Side-chain choices for a nanobody against a glutaredoxin domain-containing protein

The starting design was a nanobody (VHH) modelled against a glutaredoxin domain-containing protein, with its CDR3 lying along the target's loops and its CDR2 and framework covering a helix.

Target sequence: MNYVKVKVYATTTCPYCTMIADWLTDKKVAFEKILVDQDQKAAIDMVRRTGQMGVPVTEIVLKDGKSEFIIGFNQPQLAYLLGV

Starting nanobody: EVQLVESGGGQVETGGSLRLSCQASGSTSDIILVAWFRQRPGKEREFVATILSKTGSATYGSSVKGRFTISRDNAKSTVYLQMNSLKPEDTAVYYCYALGYLSGSWGQGTQVTVSS

The predicted pose of the binder on its target:
């Protein structure tokens, strides 16, 4: 499955968020970090689209425009969806 | 884990006011923000207002801006929603939501009914 964009919903101090960012960088996956403690509209959009997920959340935007949301550092699912 | 209890709902006439409270307990230091959502009859939950726990910065939905005010009392782990100039379309179950790490928490909701 091919993706077009990766977004990580995070805060500046979240340990799991750092782990995800480091892992994505090591796998050479480009991503946008969205700081929900600085961007309240992004936080509300995440809640609306995911229900009860807290940070970190990785959004993988697929070629068909649909998104997959992964809570926490779920390495197997991230690797599967990203093809790494 | 965070538990949330809403209170302050009830019936009020058009043009009236109510103040909702959302009291948090448990791991309240992990709360990043608190938001109010509402679910009008037959509709999906919609955003009402949010407040950041650390700074107190607030954001409002367009339908309530200027009429509703969100505020906080961190010492009491409580967030308030002051609702003024109420209209029948504000009739809904109001839910508070606390965003935290790995999960968020919803309250059970409080009914607000605005009569003509």
């Amino acid at each position: 499955m091919n993706y077009v964009k990766v977004k990580v919903y995070a805060t500046t101090t979240c340990p799991y968020c750092t782990m995800i960012a480091d892992w994505l960088t090591d796998k050479k996956v480009a991503f946008e970090k969205i700081l929900v403690d600085q961007d309240q509209k992004a936080a509300i959009d995440m809640v609306r689209r995911t229900g009860q997920m807290g940070v970190p959340v990785t959004e993988i935007v697929l070629k068909d425009g649909k998104s997959e949301f992964i809570i926490g550092f779920n390495q197997p699912q991230l690797a599967y969806l990203l093809g790494v | 884990e965070v538990q949330l209890v809403e209170s302050g709902g009830g019936q009020v006439e058009t043009g009236g006011s109510l103040r909702l409270s959302c009291q948090a307990s448990g791991s309240t230091s992990d709360i990043i923000l608190v938001a109010w959502f509402r679910q009008r009859p037959g509709k999906e939950r919609e955003f009402v207002a949010t407040i950041l726990s650390k700074t107190g910065s607030a954001t409002y939905g367009s339908s309530v801006k200027g009429r509703f005010t969100i505020s906080r009392d961190n010492a009491k782990s409580t967030v308030y929603l002051q609702m003024n100039s109420l209209k029948p379309e504000d009739t809904a179950v109001y839910y508070c939501y606390a965003l935290g790490y790995l999960s968020g928490s919803w309250g059970q909701g409080t009914q607000v009914t605005v009569s003509s």

Numbering runs sequentially along each chain and follows no antibody scheme. All structures and binding effects here were computed, and only experiments could confirm them.

Binder G100 and L102 formed backbone-to-backbone hydrogen bonds with target V55, as G104 did with target Q52. Binder Y101 hydrogen-bonded to target T11, while Y97 and W106 rested against target V47. Along the same helix, binder F37 and F47 covered target I44, and T50, L52 and T59 surrounded target Q40.

1. L102→W in CDR3 reduced predicted binding. Tryptophan kept leucine's contact with target Y16 and the backbone bond to V55, and also reached P56 and G72. Those added contacts did not explain the loss, and the starting nanobody remained the working design.

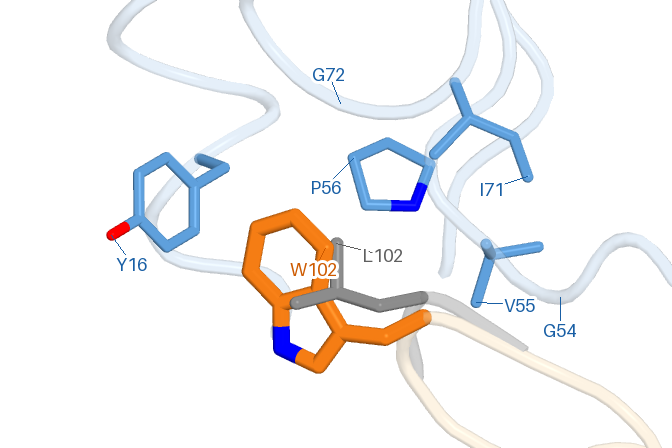
L102→W near target Y16, V55, P56 and G72, with the old side chain gray, the new one orange and target residues blue. Throughout, dashed lines are the polar contacts of just the one model drawn; the description keeps to bonds found in a majority of the models.

2. S57→D in CDR2 was predicted to be neutral. Serine and aspartate both only grazed target Q40, so the charge probably had little to act on. Binder Y97, S103 and W106 gained or lost bonds to the target backbone without net benefit, and serine was kept.

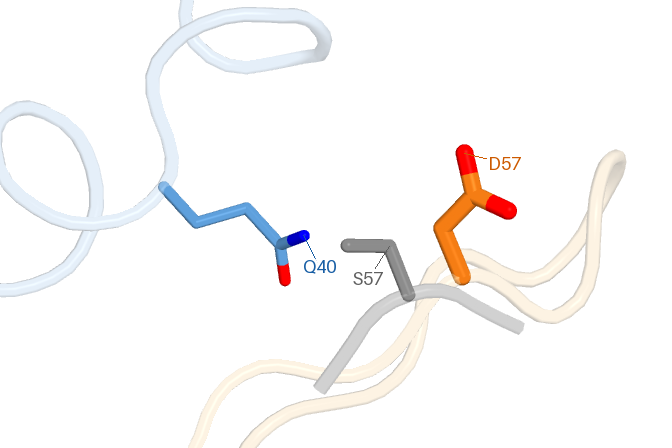
S57→D beside target Q40.

3. With L102→P, predicted affinity fell sharply. The mutant could not be placed reliably on the target. Proline lacks an amide hydrogen and restricts the backbone, so it may have disrupted the pairing with target V55.

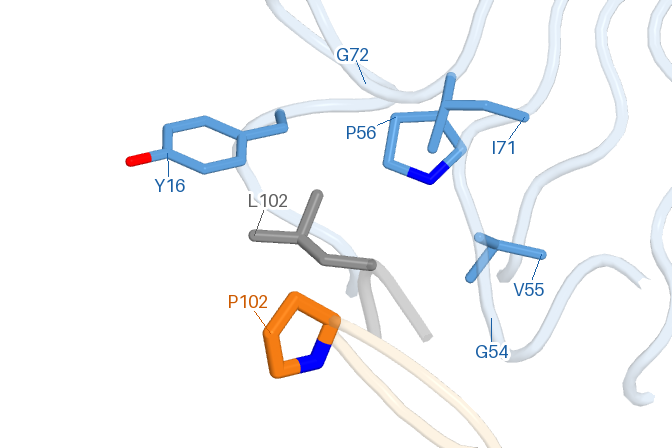
L102→P with target Y16, G54, V55 and P56.

4. The double mutant T50→N and Y97→L underperformed in silico. In CDR2, threonine had touched target Q40 and I44. In CDR3, tyrosine had leaned on target V47 and bonded to the M53 backbone, which a leucine side chain cannot do. No dependable pose emerged, and the two effects could not be separated.

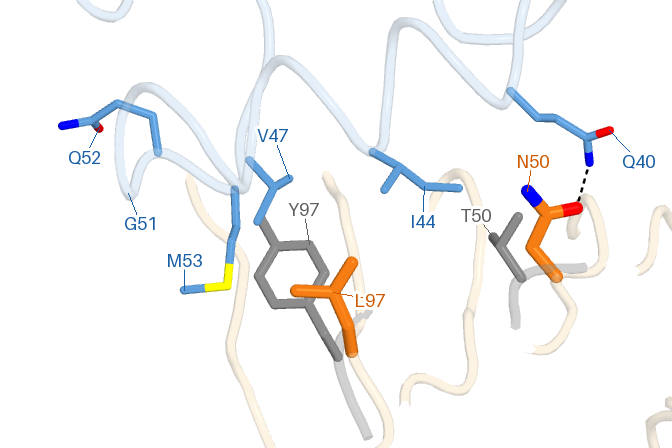
T50→N and Y97→L among target Q40, I44, V47 and M53.

5. A35→Q in CDR1 with G100→P in CDR3 was predicted to be strongly deleterious. The binding geometry was uncertain. Glutamine might have crowded target I44, which alanine only brushed, or proline might have distorted the backbone where glycine had paired with target V55.

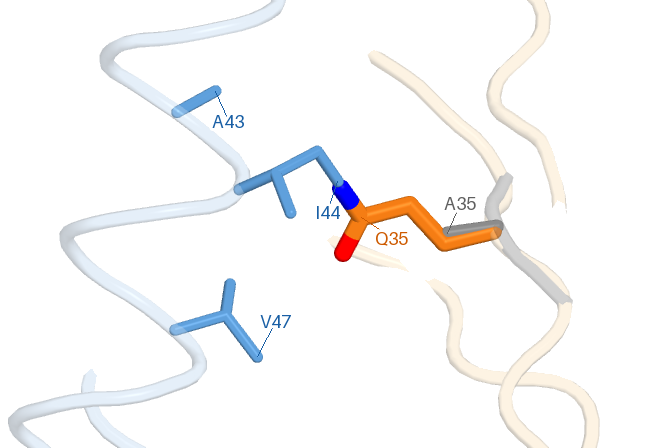
A35→Q laid onto the earlier design's pose, near target A43, I44 and V47.

6. Combining S57→P with Y101→H greatly reduced predicted binding. Serine had been peripheral, whereas tyrosine had bonded to target T11 and lain against C14 and V55. The shorter histidine may not have spanned that site, but with no trustworthy pose, proline's effect on CDR2 could also have been responsible.

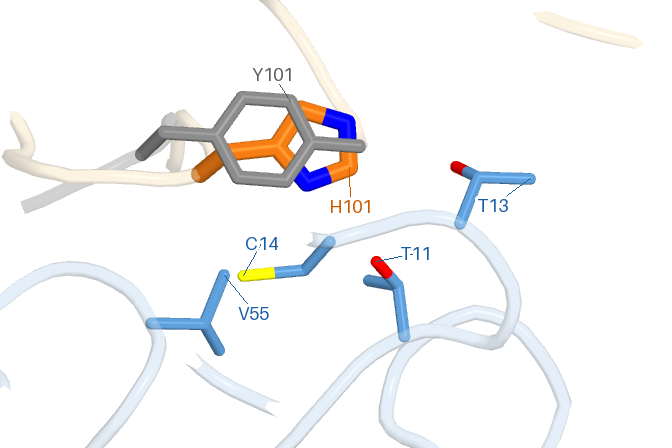
Y101→H overlaid on the earlier design's pose, with target T11, C14 and V55.

7. The L102→Q mutant underperformed by a wide margin in silico. Its placement was unresolved. Glutamine could in principle keep the backbone bond to target V55, so the loss suggested that the spot beside target Y16 preferred a hydrophobic side chain.

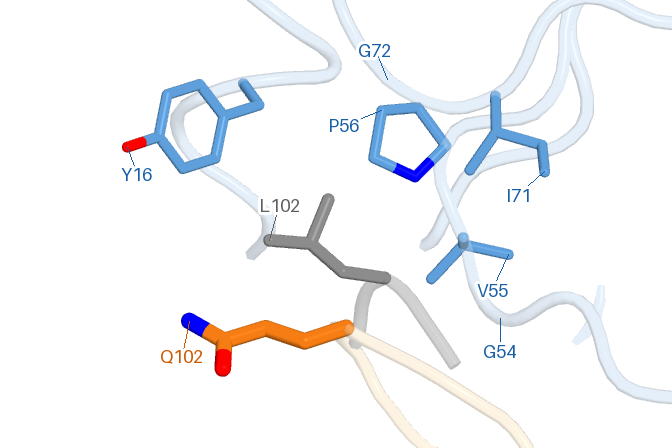
L102→Q near target Y16, V55 and P56.

8. T50→S improved predicted binding. Threonine had sat against target Q40 and I44, whereas serine hydrogen-bonded to Q40, and the backbone of binder S57 gained a bond to Q40 too. Removing the methyl group may have let these polar groups align. This mutant became the working design.

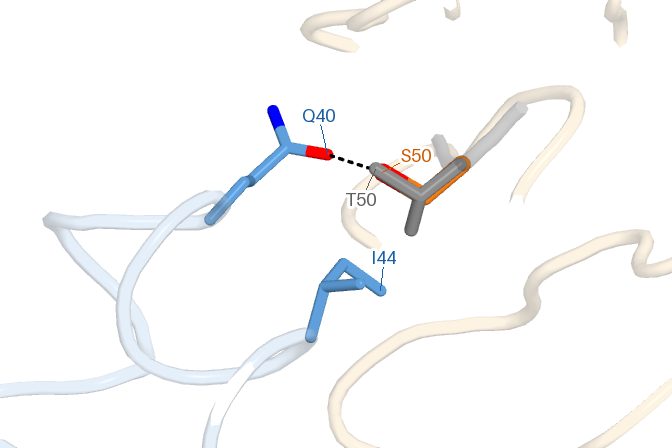
T50→S beside target Q40 and I44.

9. Y101→Q caused a steep fall in predicted affinity. No convincing complex was obtained. Glutamine can form hydrogen bonds, but it probably could not replace a ring that covered target C14 and V55 while holding a hydroxyl within reach of T11.

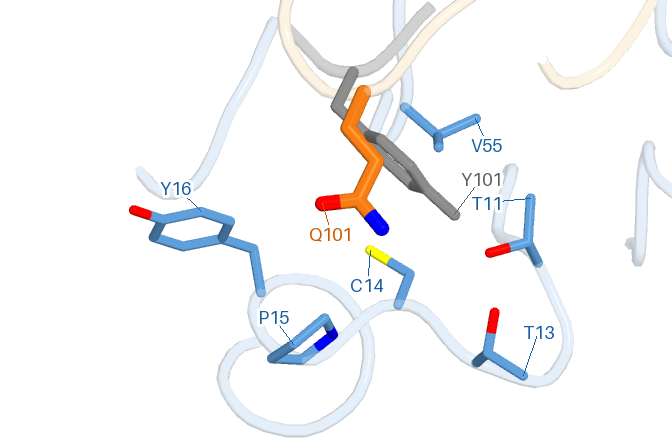
Y101→Q with target T11, T13, C14 and V55.

10. Together, G100→E and G104→A in CDR3 were predicted to be deleterious. Their backbone bonds to target V55 and Q52 survived, and alanine added contact with Q52. However, binder I32 lost contact with target D37, and binder Y97 lost its bond to the target M53 backbone. Either new side chain may have nudged the fit.

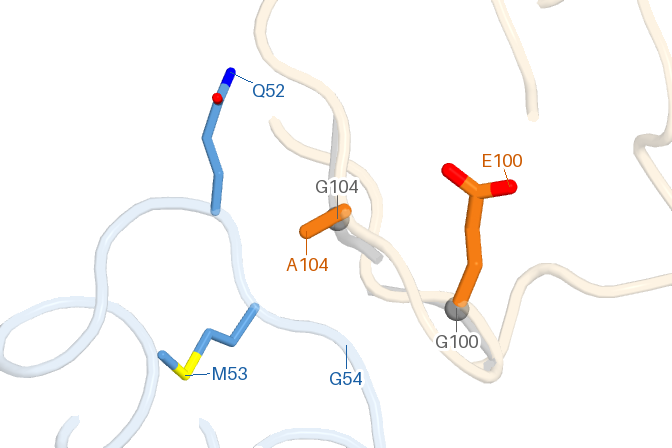
G100→E and G104→A along target Q52, M53 and G54.

11. For S50→N plus Y97→R, predicted binding was much reduced. The pair replaced both the serine bonded to target Q40 and the tyrosine that engaged target V47 and M53. The mutant had no reliable pose, and either substitution could have contributed.

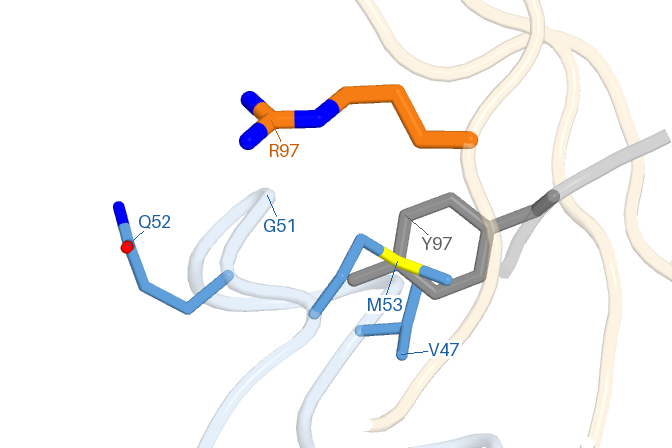
Y97→R near target V47, G51, Q52 and M53.

12. T59→W in CDR2 with S103→R in CDR3 outperformed the working design in silico. Tryptophan gave up threonine's hydrogen bond to target Q40 but spread across Q40, K41 and I44, a helix surface plausibly suited to a broad ring. Arginine lay against target Q52, which serine had only skimmed. Binder L102 and G104 gained bonds through their backbones to target G54 and Q52, respectively, while binder L99 lost contact with G54. Both substitutions were carried forward, with their separate contributions unknown.

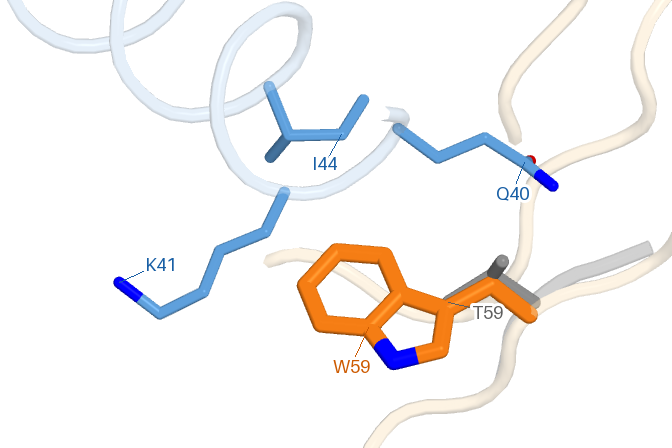
T59→W against target Q40, K41 and I44.

13. S50→N on its own was predicted to be strongly deleterious. Asparagine still hydrogen-bonded to target Q40, added a bond to its backbone and touched I44, so the contacts did not account for the result. A tight site that accommodated serine more easily than threonine or asparagine was one possible reading.

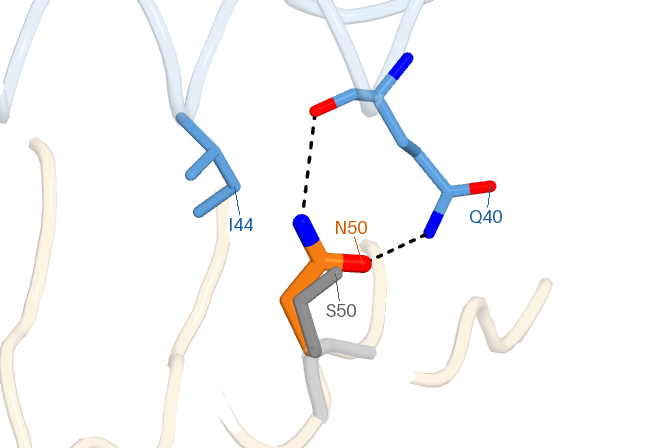
S50→N beside target Q40 and I44.

14. After L33→R in CDR1, predicted affinity dropped markedly. Leucine had rested on target Q40, and the mutant could not be positioned with confidence. A long, charged side chain may have disturbed the binder residues gathered around that glutamine.

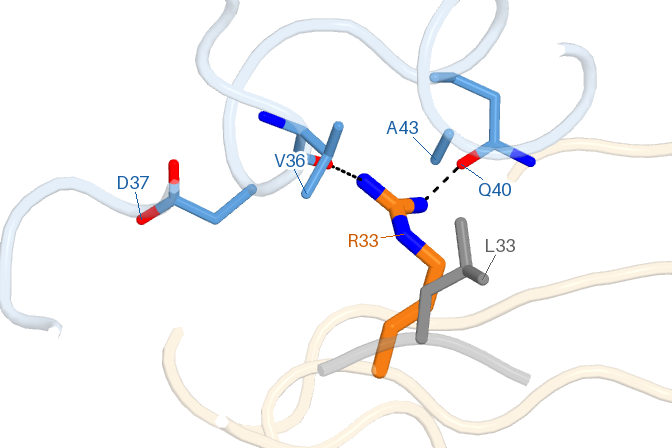
L33→R among target V36, D37, Q40 and A43.

15. L102→W, now alongside S50, W59 and R103, raised predicted affinity. Leucine in this background had backbone bonds to target G54 and V55 but no substantial packing. Tryptophan kept those bonds and covered target Y16, P56 and G72. Binder I32 and Y101 gained packing with target V55 and T11, respectively, although Y97 lost its bond to target M53. The ring had reached the same residues in mutant 1, so the reversal probably reflected how the intervening substitutions seated CDR3. W102 joined the working design.

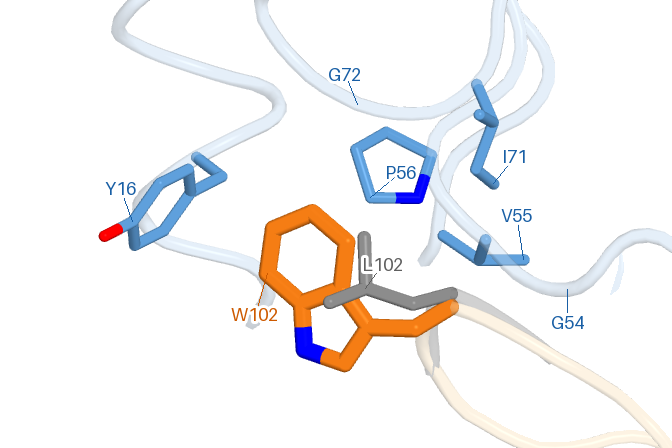
L102→W with target Y16, G54, V55, P56 and G72.

16. I32→W in CDR1 paired with Y97→W underperformed severely in silico. Isoleucine had fitted among target T11, D37 and V55, and tyrosine against target V47 and Q52. Either site may have lacked room for tryptophan, though no credible pose was available to show it.

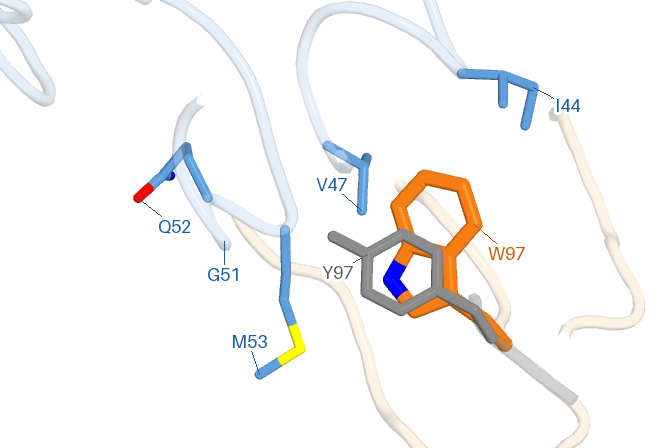
Y97→W near target I44, V47, Q52 and M53.

17. Y97→R alone greatly reduced predicted binding. The complex was poorly defined. Flexible, charged arginine was probably a poor substitute for tyrosine's flat ring against target V47 and Q52, and Y97 was retained.

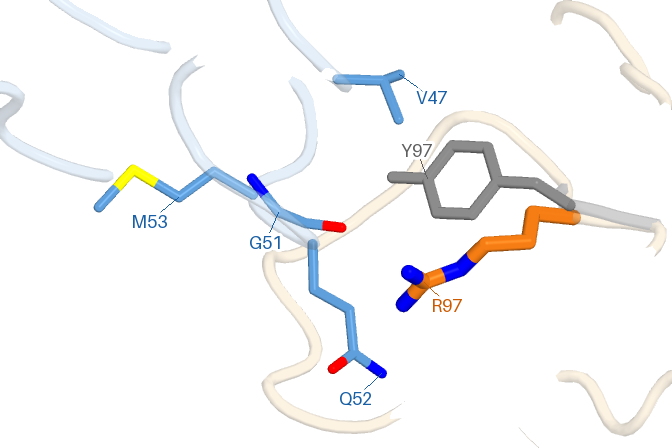
Y97→R superimposed on the earlier design's pose, with target V47, G51, Q52 and M53.

The best design carried T50→S, T59→W, L102→W and S103→R. It far outperformed the starting nanobody in silico, and its interface was predicted with confidence.

Final nanobody: EVQLVESGGGQVETGGSLRLSCQASGSTSDIILVAWFRQRPGKEREFVASILSKTGSAWYGSSVKGRFTISRDNAKSTVYLQMNSLKPEDTAVYYCYALGYWRGSWGQGTQVTVSS

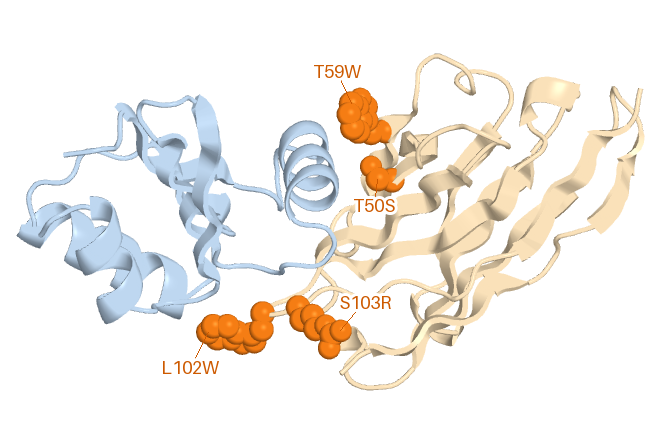
The whole final complex, with the target pale blue, the binder pale orange and side chains that differ from the start as orange spheres.

The predictions favored a CDR3 whose backbone paired with target Q52, G54 and V55. That argued for keeping glycine at binder positions 100 and 104, although both were changed only in double mutants, and for avoiding proline in this stretch. Tyrosine was preferred at 97 and 101, where every mutant that replaced it lost ground. Position 102 suited a hydrophobic side chain facing target Y16, with tryptophan beating leucine only in the background containing S50, W59 and R103.

On the target helix, the predictions favored a small hydroxyl side chain at binder position 50 to bond with target Q40, while framework F37, F47 and W106 supplied aromatic cover for target I44 and V47. Binder W59 across that helix and R103 against target Q52 were favored as a pair. Asparagine at 50, arginine at 33 or 97, and glutamine at 101 or 102 were each strongly disfavored, and extra contacts alone did not guarantee better predicted binding.